The target is a PRD domain-containing protein: MRRTVMDDQLALRIQLFREGGQVKPEVADFVAAELAALEAEGHLVTEATAAMLTSHLMMAVGRLLNGEPIEQFLTDDQVAAELADHPEAVVRARAVAARAERELGAALPESEINFLGMHLAVLARHSPPAATS

The starting binder is a nanobody, numbered sequentially rather than by an antibody scheme: QVQLQESGGGLVQAGGSLRLSCAGSGRTFLIMVMAWFRQAPGKEREFVSSISLLLGRAVYRDSVKGRFTIARDNAANAVYLQMNSLKPEDTAVYYCAASFDFRRVDYWGQGTQVTVSS

This is the structural model for those sequences.
């Protein structure tokens, strides 16, 4: 495993979810692959930039596969505001959700796809591309 | 396992202020969100505010926006809730909550009573 693909602290985060029984190994492997793909696209993927995304994706998929209910906070307006300037994040979130359904049978509801989009938008904000402007 | 300890509750006059604190201990590395909920007698527990521990983003129930401020202290694994311009309808037991991801409370504190009089 490449050390630069998986920051040590981020890898520890995934390991702790797995060992603590919060998620099955196939969920952890899926999330690790999605993080590697984001890094390959040029995002900075470390504990500092991606811990929230990693935890959310692990728990959203893991809880869904375990039949656990997904509670709702009063956050939908906040999520919409975050996504307003990041249409690519929503597209990316839908792609991740499609892969989760295909690979794990995890059919994420629309509210979770939007929540994932919020986390992807935050990741993009902390991972500035090469400056050309 | 994570344990949450609230402090700072008490009796205060309408218009006054209180600051609640919640310290987390145990295996807190996985906790990404801390939140405050409250429950008044005869009512359901309701969301008050939350904060991302990594990014610092705060969310508030509409009825407390502009009066309450949530803040984090990552070094102490703690959050606090500054409550200003308190009203009698803010009277409740306030619970600290911790979550892996915003979507479900994974750990609850024992609660601290806030009573706003007159």
């Amino acid at each position: 495993m490449r050390r630069t693909v998986m920051d040590d602290q981020l890898a520890l985060r995934i390991q702790l979810f797995r060992e603590g029984g919060q998620v099955k190994p196939e969920v952890a492997d899926f999330v690790a692959a999605e993080l590697a793909a984001l890094e390959a696209e040029g995002h900075l993927v470390t504990e500092a930039t991606a811990a929230m995304l990693t935890s959310h994706l692990m728990m959203a998929v893991g809880r869904l596969l375990n039949g656990e209910p997904i509670e709702q906070f009063l956050t939908d307006d906040q999520v919409a505001a975050e996504l307003a300037d990041h249409p690519e994040a929503v597209v990316r979130a839908r792609a991740v959700a499609a892969r989760a359904e295909r690979e794990l049978g995890a059919a994420l509801p629309e509210s979770e796809i939007n929540f994932l989009g919020m986390h992807l938008a935050v990741l993009a904000r902390h991972s500035p591309p090469a400056a050309t402007s | 396992q994570v344990q949450l300890q609230e402090s700072g509750g008490g009796l205060v006059q309408a218009g006054g202020s209180l600051r609640l604190s919640c310290a987390g201990s145990g295996r807190t590395f996985l906790i990404m969100v801390m939140a405050w909920f409250r429950q008044a007698p005869g009512k359901e527990r309701e969301f008050v505010s939350s904060i991302s521990l990594l990014l610092g983003r705060a969310v508030y129930r509409d009825s407390v926006k502009g009066r309450f401020t949530i803040a984090r202290d990552n070094a102490a694994n703690a959050v606090y809730l500054q409550m200003n311009s308190l009203k009698p309808e803010d009277t409740a037991v306030y619970y600290c909550a911790a979550s892996f991801d915003f979507r479900r409370v994974d750990y609850w504190g024992q609660g601290t009573q806030v009573t706003v009089s007159s």

All structures and binding effects described here come from computation, not from measurement.

The first variant, V105Y, changes a valine in the binder's CDR3 that rests against target F73. The swap is predicted to be damaging, so the starting design remains the running best. No reliable bound structure emerges; tyrosine may be too bulky beside the target's ring.

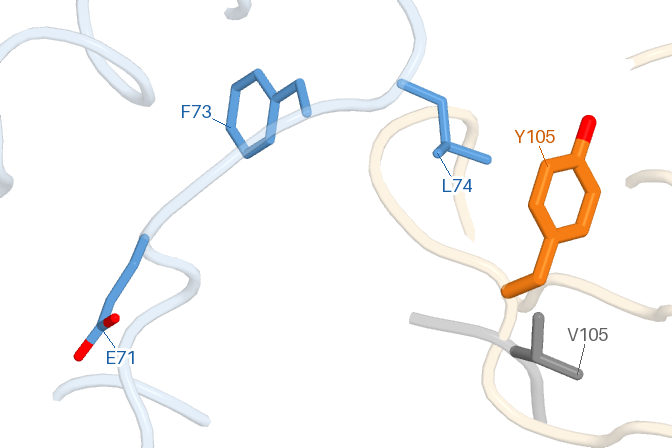
V105Y, with the old side chain in gray, the new one in orange, and target E71, F73 and L74 in blue. The close-ups each come from a single predicted structure, whose polar contacts are dashed; the text counts only contacts that most of the models share.

L54I alters a CDR2 leucine that only grazes target A48, A51 and M52. Predicted binding is reduced. The variant cannot be placed with confidence, and such faint original contacts do not explain the loss.

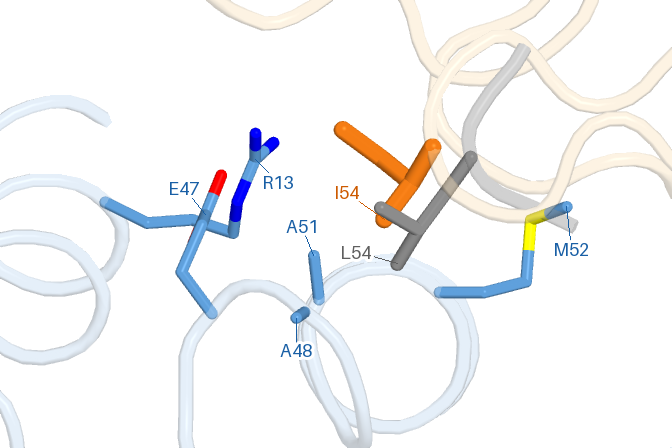
L54I near target A48, A51 and M52.

D101E lengthens a CDR3 acid that lies against target H56 and M59 and forms a salt bridge with R63. The swap is predicted to be tolerated, with no clear gain, and is not carried forward. Glutamate keeps those contacts and reaches target S55; elsewhere, binder V59 meets target Q78 while binder R103 leaves target H56. Preserving the charge probably makes the extra length acceptable.

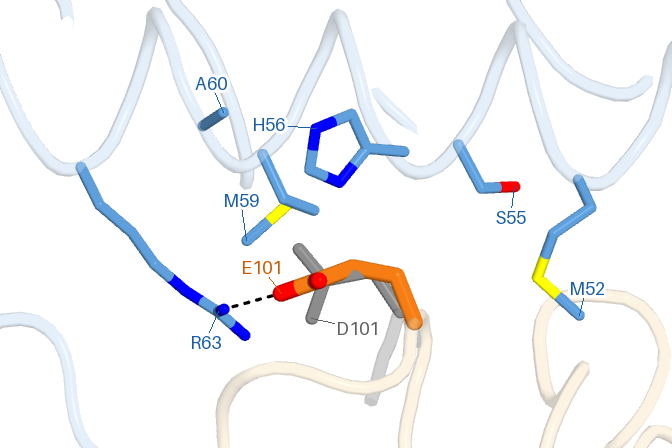
D101E among target S55, H56, M59 and R63.

In CDR1, F29P replaces a ring that contacts target L12, R13, L16 and E47, at a position whose backbone hydrogen-bonds to R13. The modelled interaction gets weaker. The new arrangement is uncertain, but proline offers less hydrophobic surface and constrains the backbone, and either could unsettle this loop.

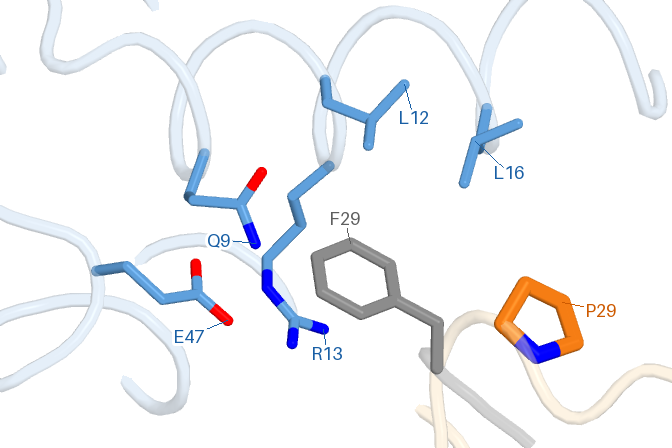
F29P laid onto the earlier design's pose, with target L12, R13, L16 and E47.

Next door, L30E puts an acid where leucine touches target R13, L16 and F17. This variant underperforms in silico and yields no trustworthy pose. The cost of burying a charge against L16 and F17 plausibly outweighs any attraction to R13.

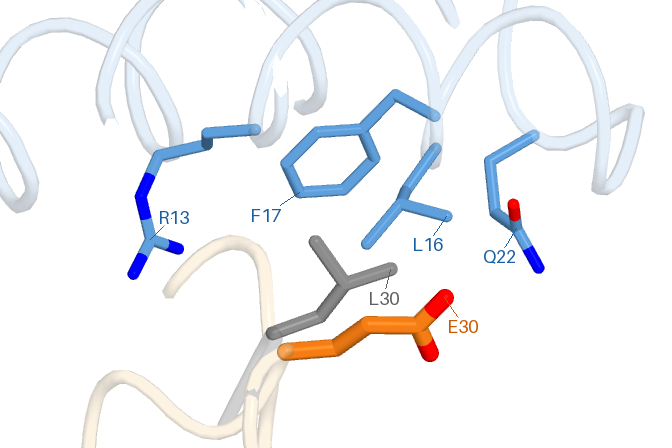
L30E overlaid on the earlier pose, beside target R13, L16 and F17.

L55I moves the branch point of a CDR2 side chain that leans on target V122. The change is predicted to be harmful. There are no dependable new contacts to explain it, though two residues so alike in hydrophobicity suggest a problem of shape.

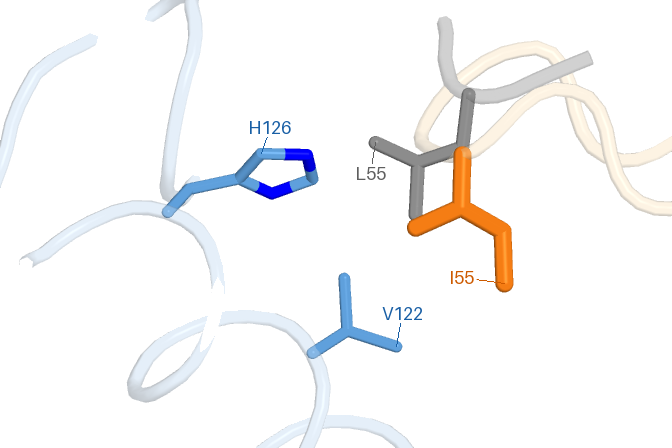
L55I superimposed on the earlier pose, with target V122 and H126.

R103L replaces a CDR3 arginine that lies along target H56, E112 and F115, hydrogen-bonds to S111 and pairs with the charge of E112. Predicted binding drops. The binder's placement becomes doubtful, probably because leucine can supply neither polar link.

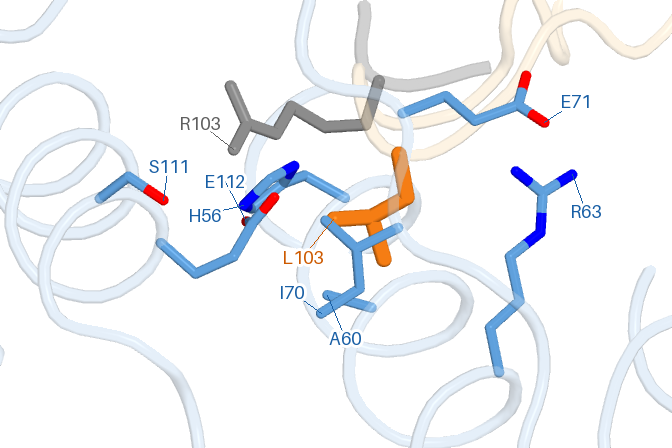
R103L with target H56, S111 and E112.

R104E reverses the charge of a binder arginine that forms a salt bridge with target E68 but also presses against the positive target R63. The swap is predicted to be damaging, and no clear binding mode results. Glutamate may simply exchange repulsion from R63 for repulsion from E68.

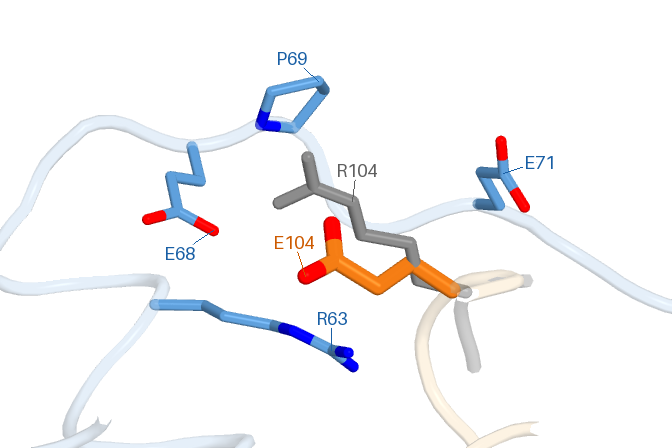
R104E laid onto the earlier pose, near target R63, E68 and E71.

R27K keeps the charge of a CDR1 residue that just brushes target L16. The modelled interaction weakens, leaving the starting design as the running best. The variant's pose is unreliable, and that marginal contact offers no explanation.

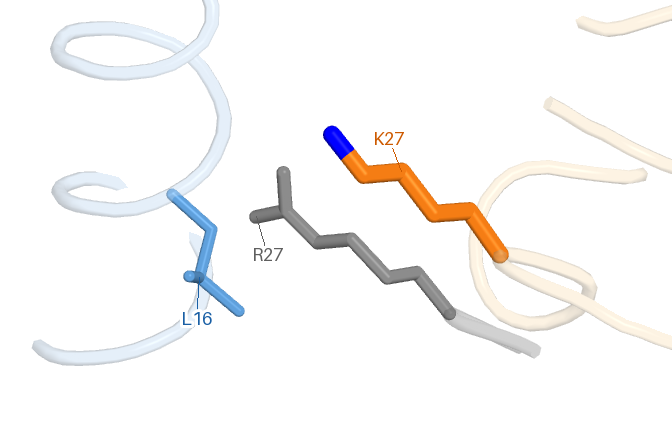
R27K beside target L16.

F102D puts a small acid in place of a CDR3 ring nestled against target M52, F115 and H119. Predicted binding is improved, and this variant becomes the running best. Aspartate still touches M52 and F115 and now hydrogen-bonds to H119. Elsewhere, binder V33 meets target F73, binder R103 meets target Q72, and binder R104 hydrogen-bonds to the backbone of target P69. The likely benefit is a polar partner for the histidine, on a side chain small enough to let the loop settle closer.

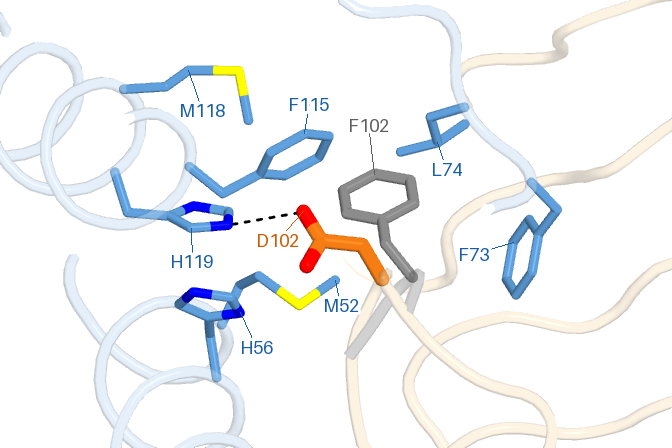
F102D among target M52, F115 and H119.

On that new background, D102N removes the charge from the binder aspartate bonded to target H119 while keeping its size. The variant underperforms in silico. Asparagine leaves target M52, F115 and H119 to touch L74 and hydrogen-bond to T75, and contacts around target F73 rearrange. This suggests that the carboxylate itself, beyond small size, holds the residue at H119.

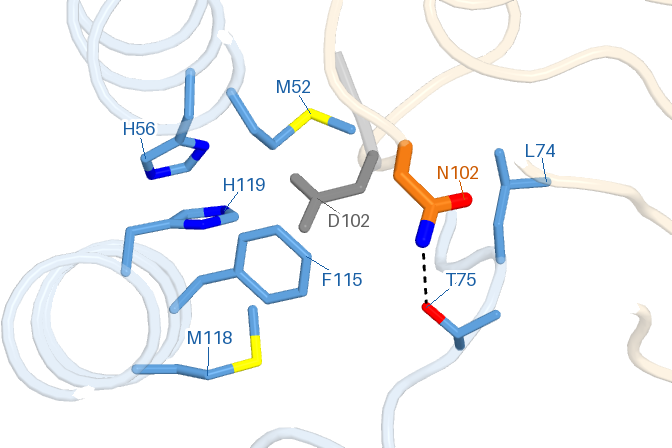
D102N with target L74, T75, F115 and H119.

D102Y returns a ring to the site where the binder's aspartate meets target M52, F115 and H119. Predicted binding is sharply reduced, so D102 stays. No credible complex is obtained. Since phenylalanine did fit here, the added hydroxyl may crowd the site, compounding the loss of the carboxylate.

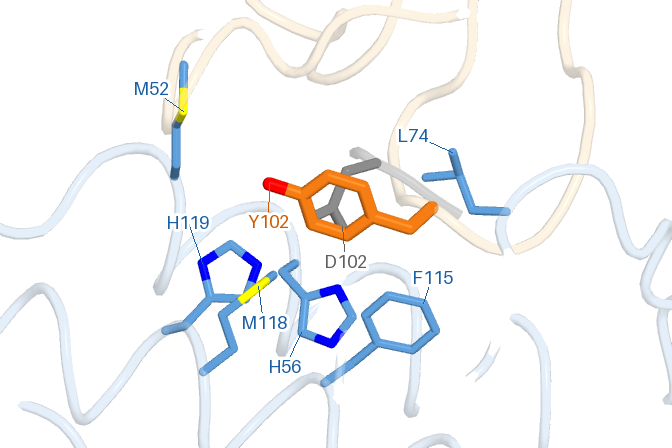
D102Y facing target M52, F115 and H119.

D101S shortens and neutralizes the neighboring binder acid, which in the running best hydrogen-bonds to target H56 and forms a salt bridge with R63. The swap is predicted to be harmful and is dropped. Serine still touches H56 but makes neither polar link. Given that glutamate is tolerated in the earlier variant, negative charge appears to matter more than exact length.

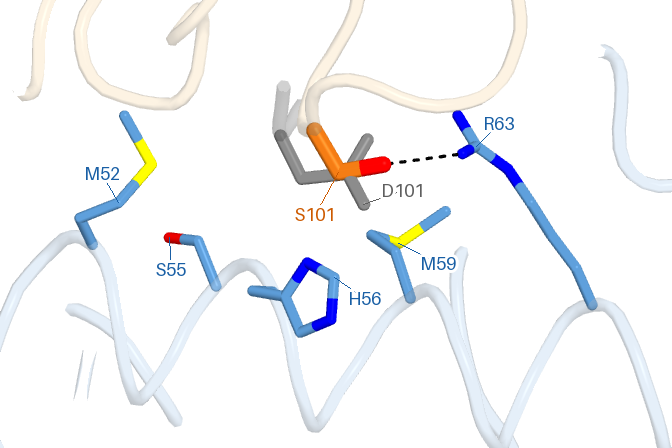
D101S near target H56, M59 and R63.

R104S trims the binder arginine that now contacts target R63, E68 and E71, with a salt bridge to E68 and a hydrogen bond to the P69 backbone. The modelled interaction gets stronger, and the swap joins F102D in the running best. Serine sits against target R63 and I70, hydrogen-bonds to the E71 backbone and uses its own backbone to bond with R63. Binder R103 gains a backbone-to-backbone hydrogen bond with target F73 and binder W108 reaches target E71, although binder F29 loses target L12 and R13. A small neutral residue probably suits this patch of mixed charge because it escapes the repulsion facing either arginine or glutamate and lets the backbones approach.

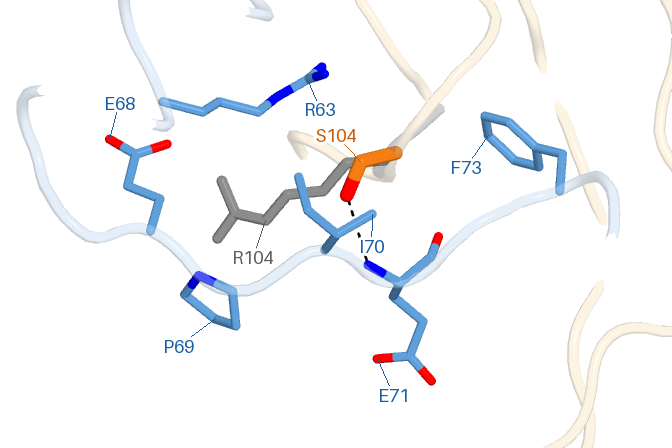
R104S with target R63, E68, I70 and E71.

F100Y adds a hydroxyl to a CDR3 ring seated against target F17, Q22 and M59. It is predicted to be advantageous and is carried into the running best. Tyrosine keeps that packing and adds a hydrogen bond to Q22, while binder D101 gives up a contact with target S55. The gain probably comes from satisfying a polar group at the edge of a hydrophobic patch.

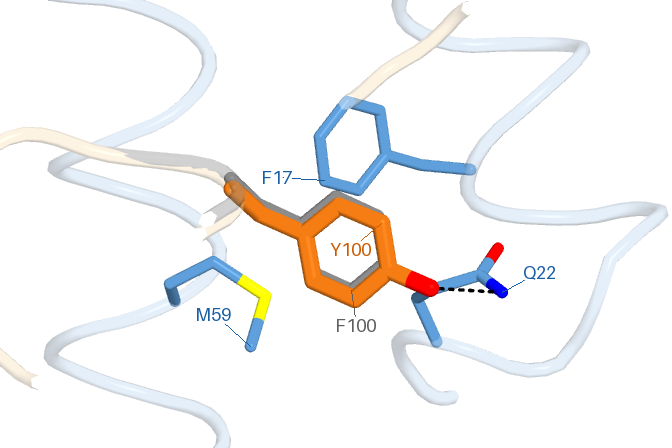
F100Y against target F17, Q22 and M59.

M32V shortens a CDR1 methionine that spans target R13, A51 and M52. This variant underperforms the running best by a wide margin in silico and is set aside. Valine retains only M52, and binder D101 loses its hydrogen bond to target H56, though binder R103 picks up target I70. Methionine's flexible reach seems to fill space that a short, branched residue cannot, and may help position CDR3.

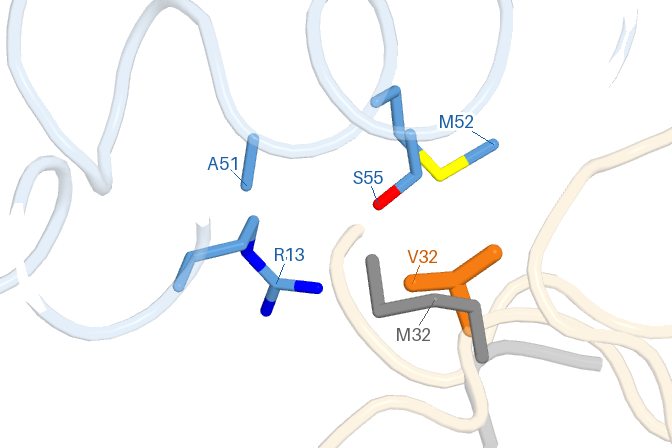
M32V beside target R13, A51 and M52.

The best design overall is F100Y+F102D+R104S, which has a confidently modelled interface and far outperforms the starting nanobody in silico. Its sequence is: QVQLQESGGGLVQAGGSLRLSCAGSGRTFLIMVMAWFRQAPGKEREFVSSISLLLGRAVYRDSVKGRFTIARDNAANAVYLQMNSLKPEDTAVYYCAASYDDRSVDYWGQGTQVTVSS

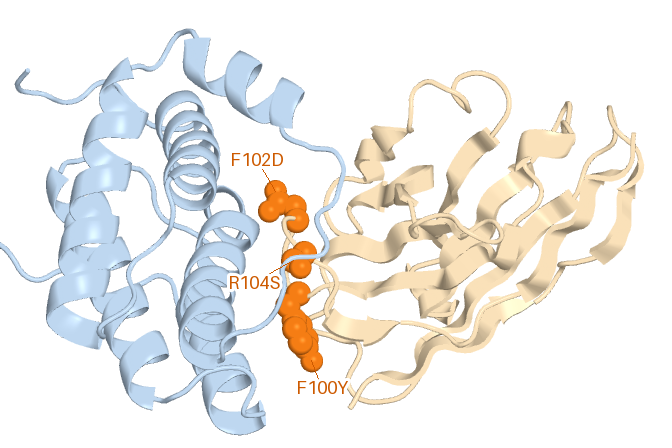
The final complex, with the target in pale blue, the binder in pale orange and the side chains of F100Y+F102D+R104S as orange spheres.

The predictions favor a binder whose CDR3 carries the interface by matching polar partners set among hydrophobic ones. Position 100 does best with a ring that can hydrogen-bond to target Q22, 101 with an acid for target H56 and R63, and 102 with aspartate for target H119. Arginine is favored at 103, opposite target E112, and a small neutral hydrogen-bonding residue at 104, beside target R63 and the E71 backbone. Hydrophobic support surrounds this core: binder F29 and L30 cover target L16, the long binder M32 reaches across target A51 and M52, and binder F37, F47 and V105 gather around target F73.

The predictions disfavor tyrosine at binder positions 102 and 105, removing the charge at 101, 102 or 103, an acid at 30 or 104, proline at 29 and a short branched residue at 32. Even the conservative R27K, L54I and L55I reduce predicted binding, so lightly contacting positions should not be assumed free to change.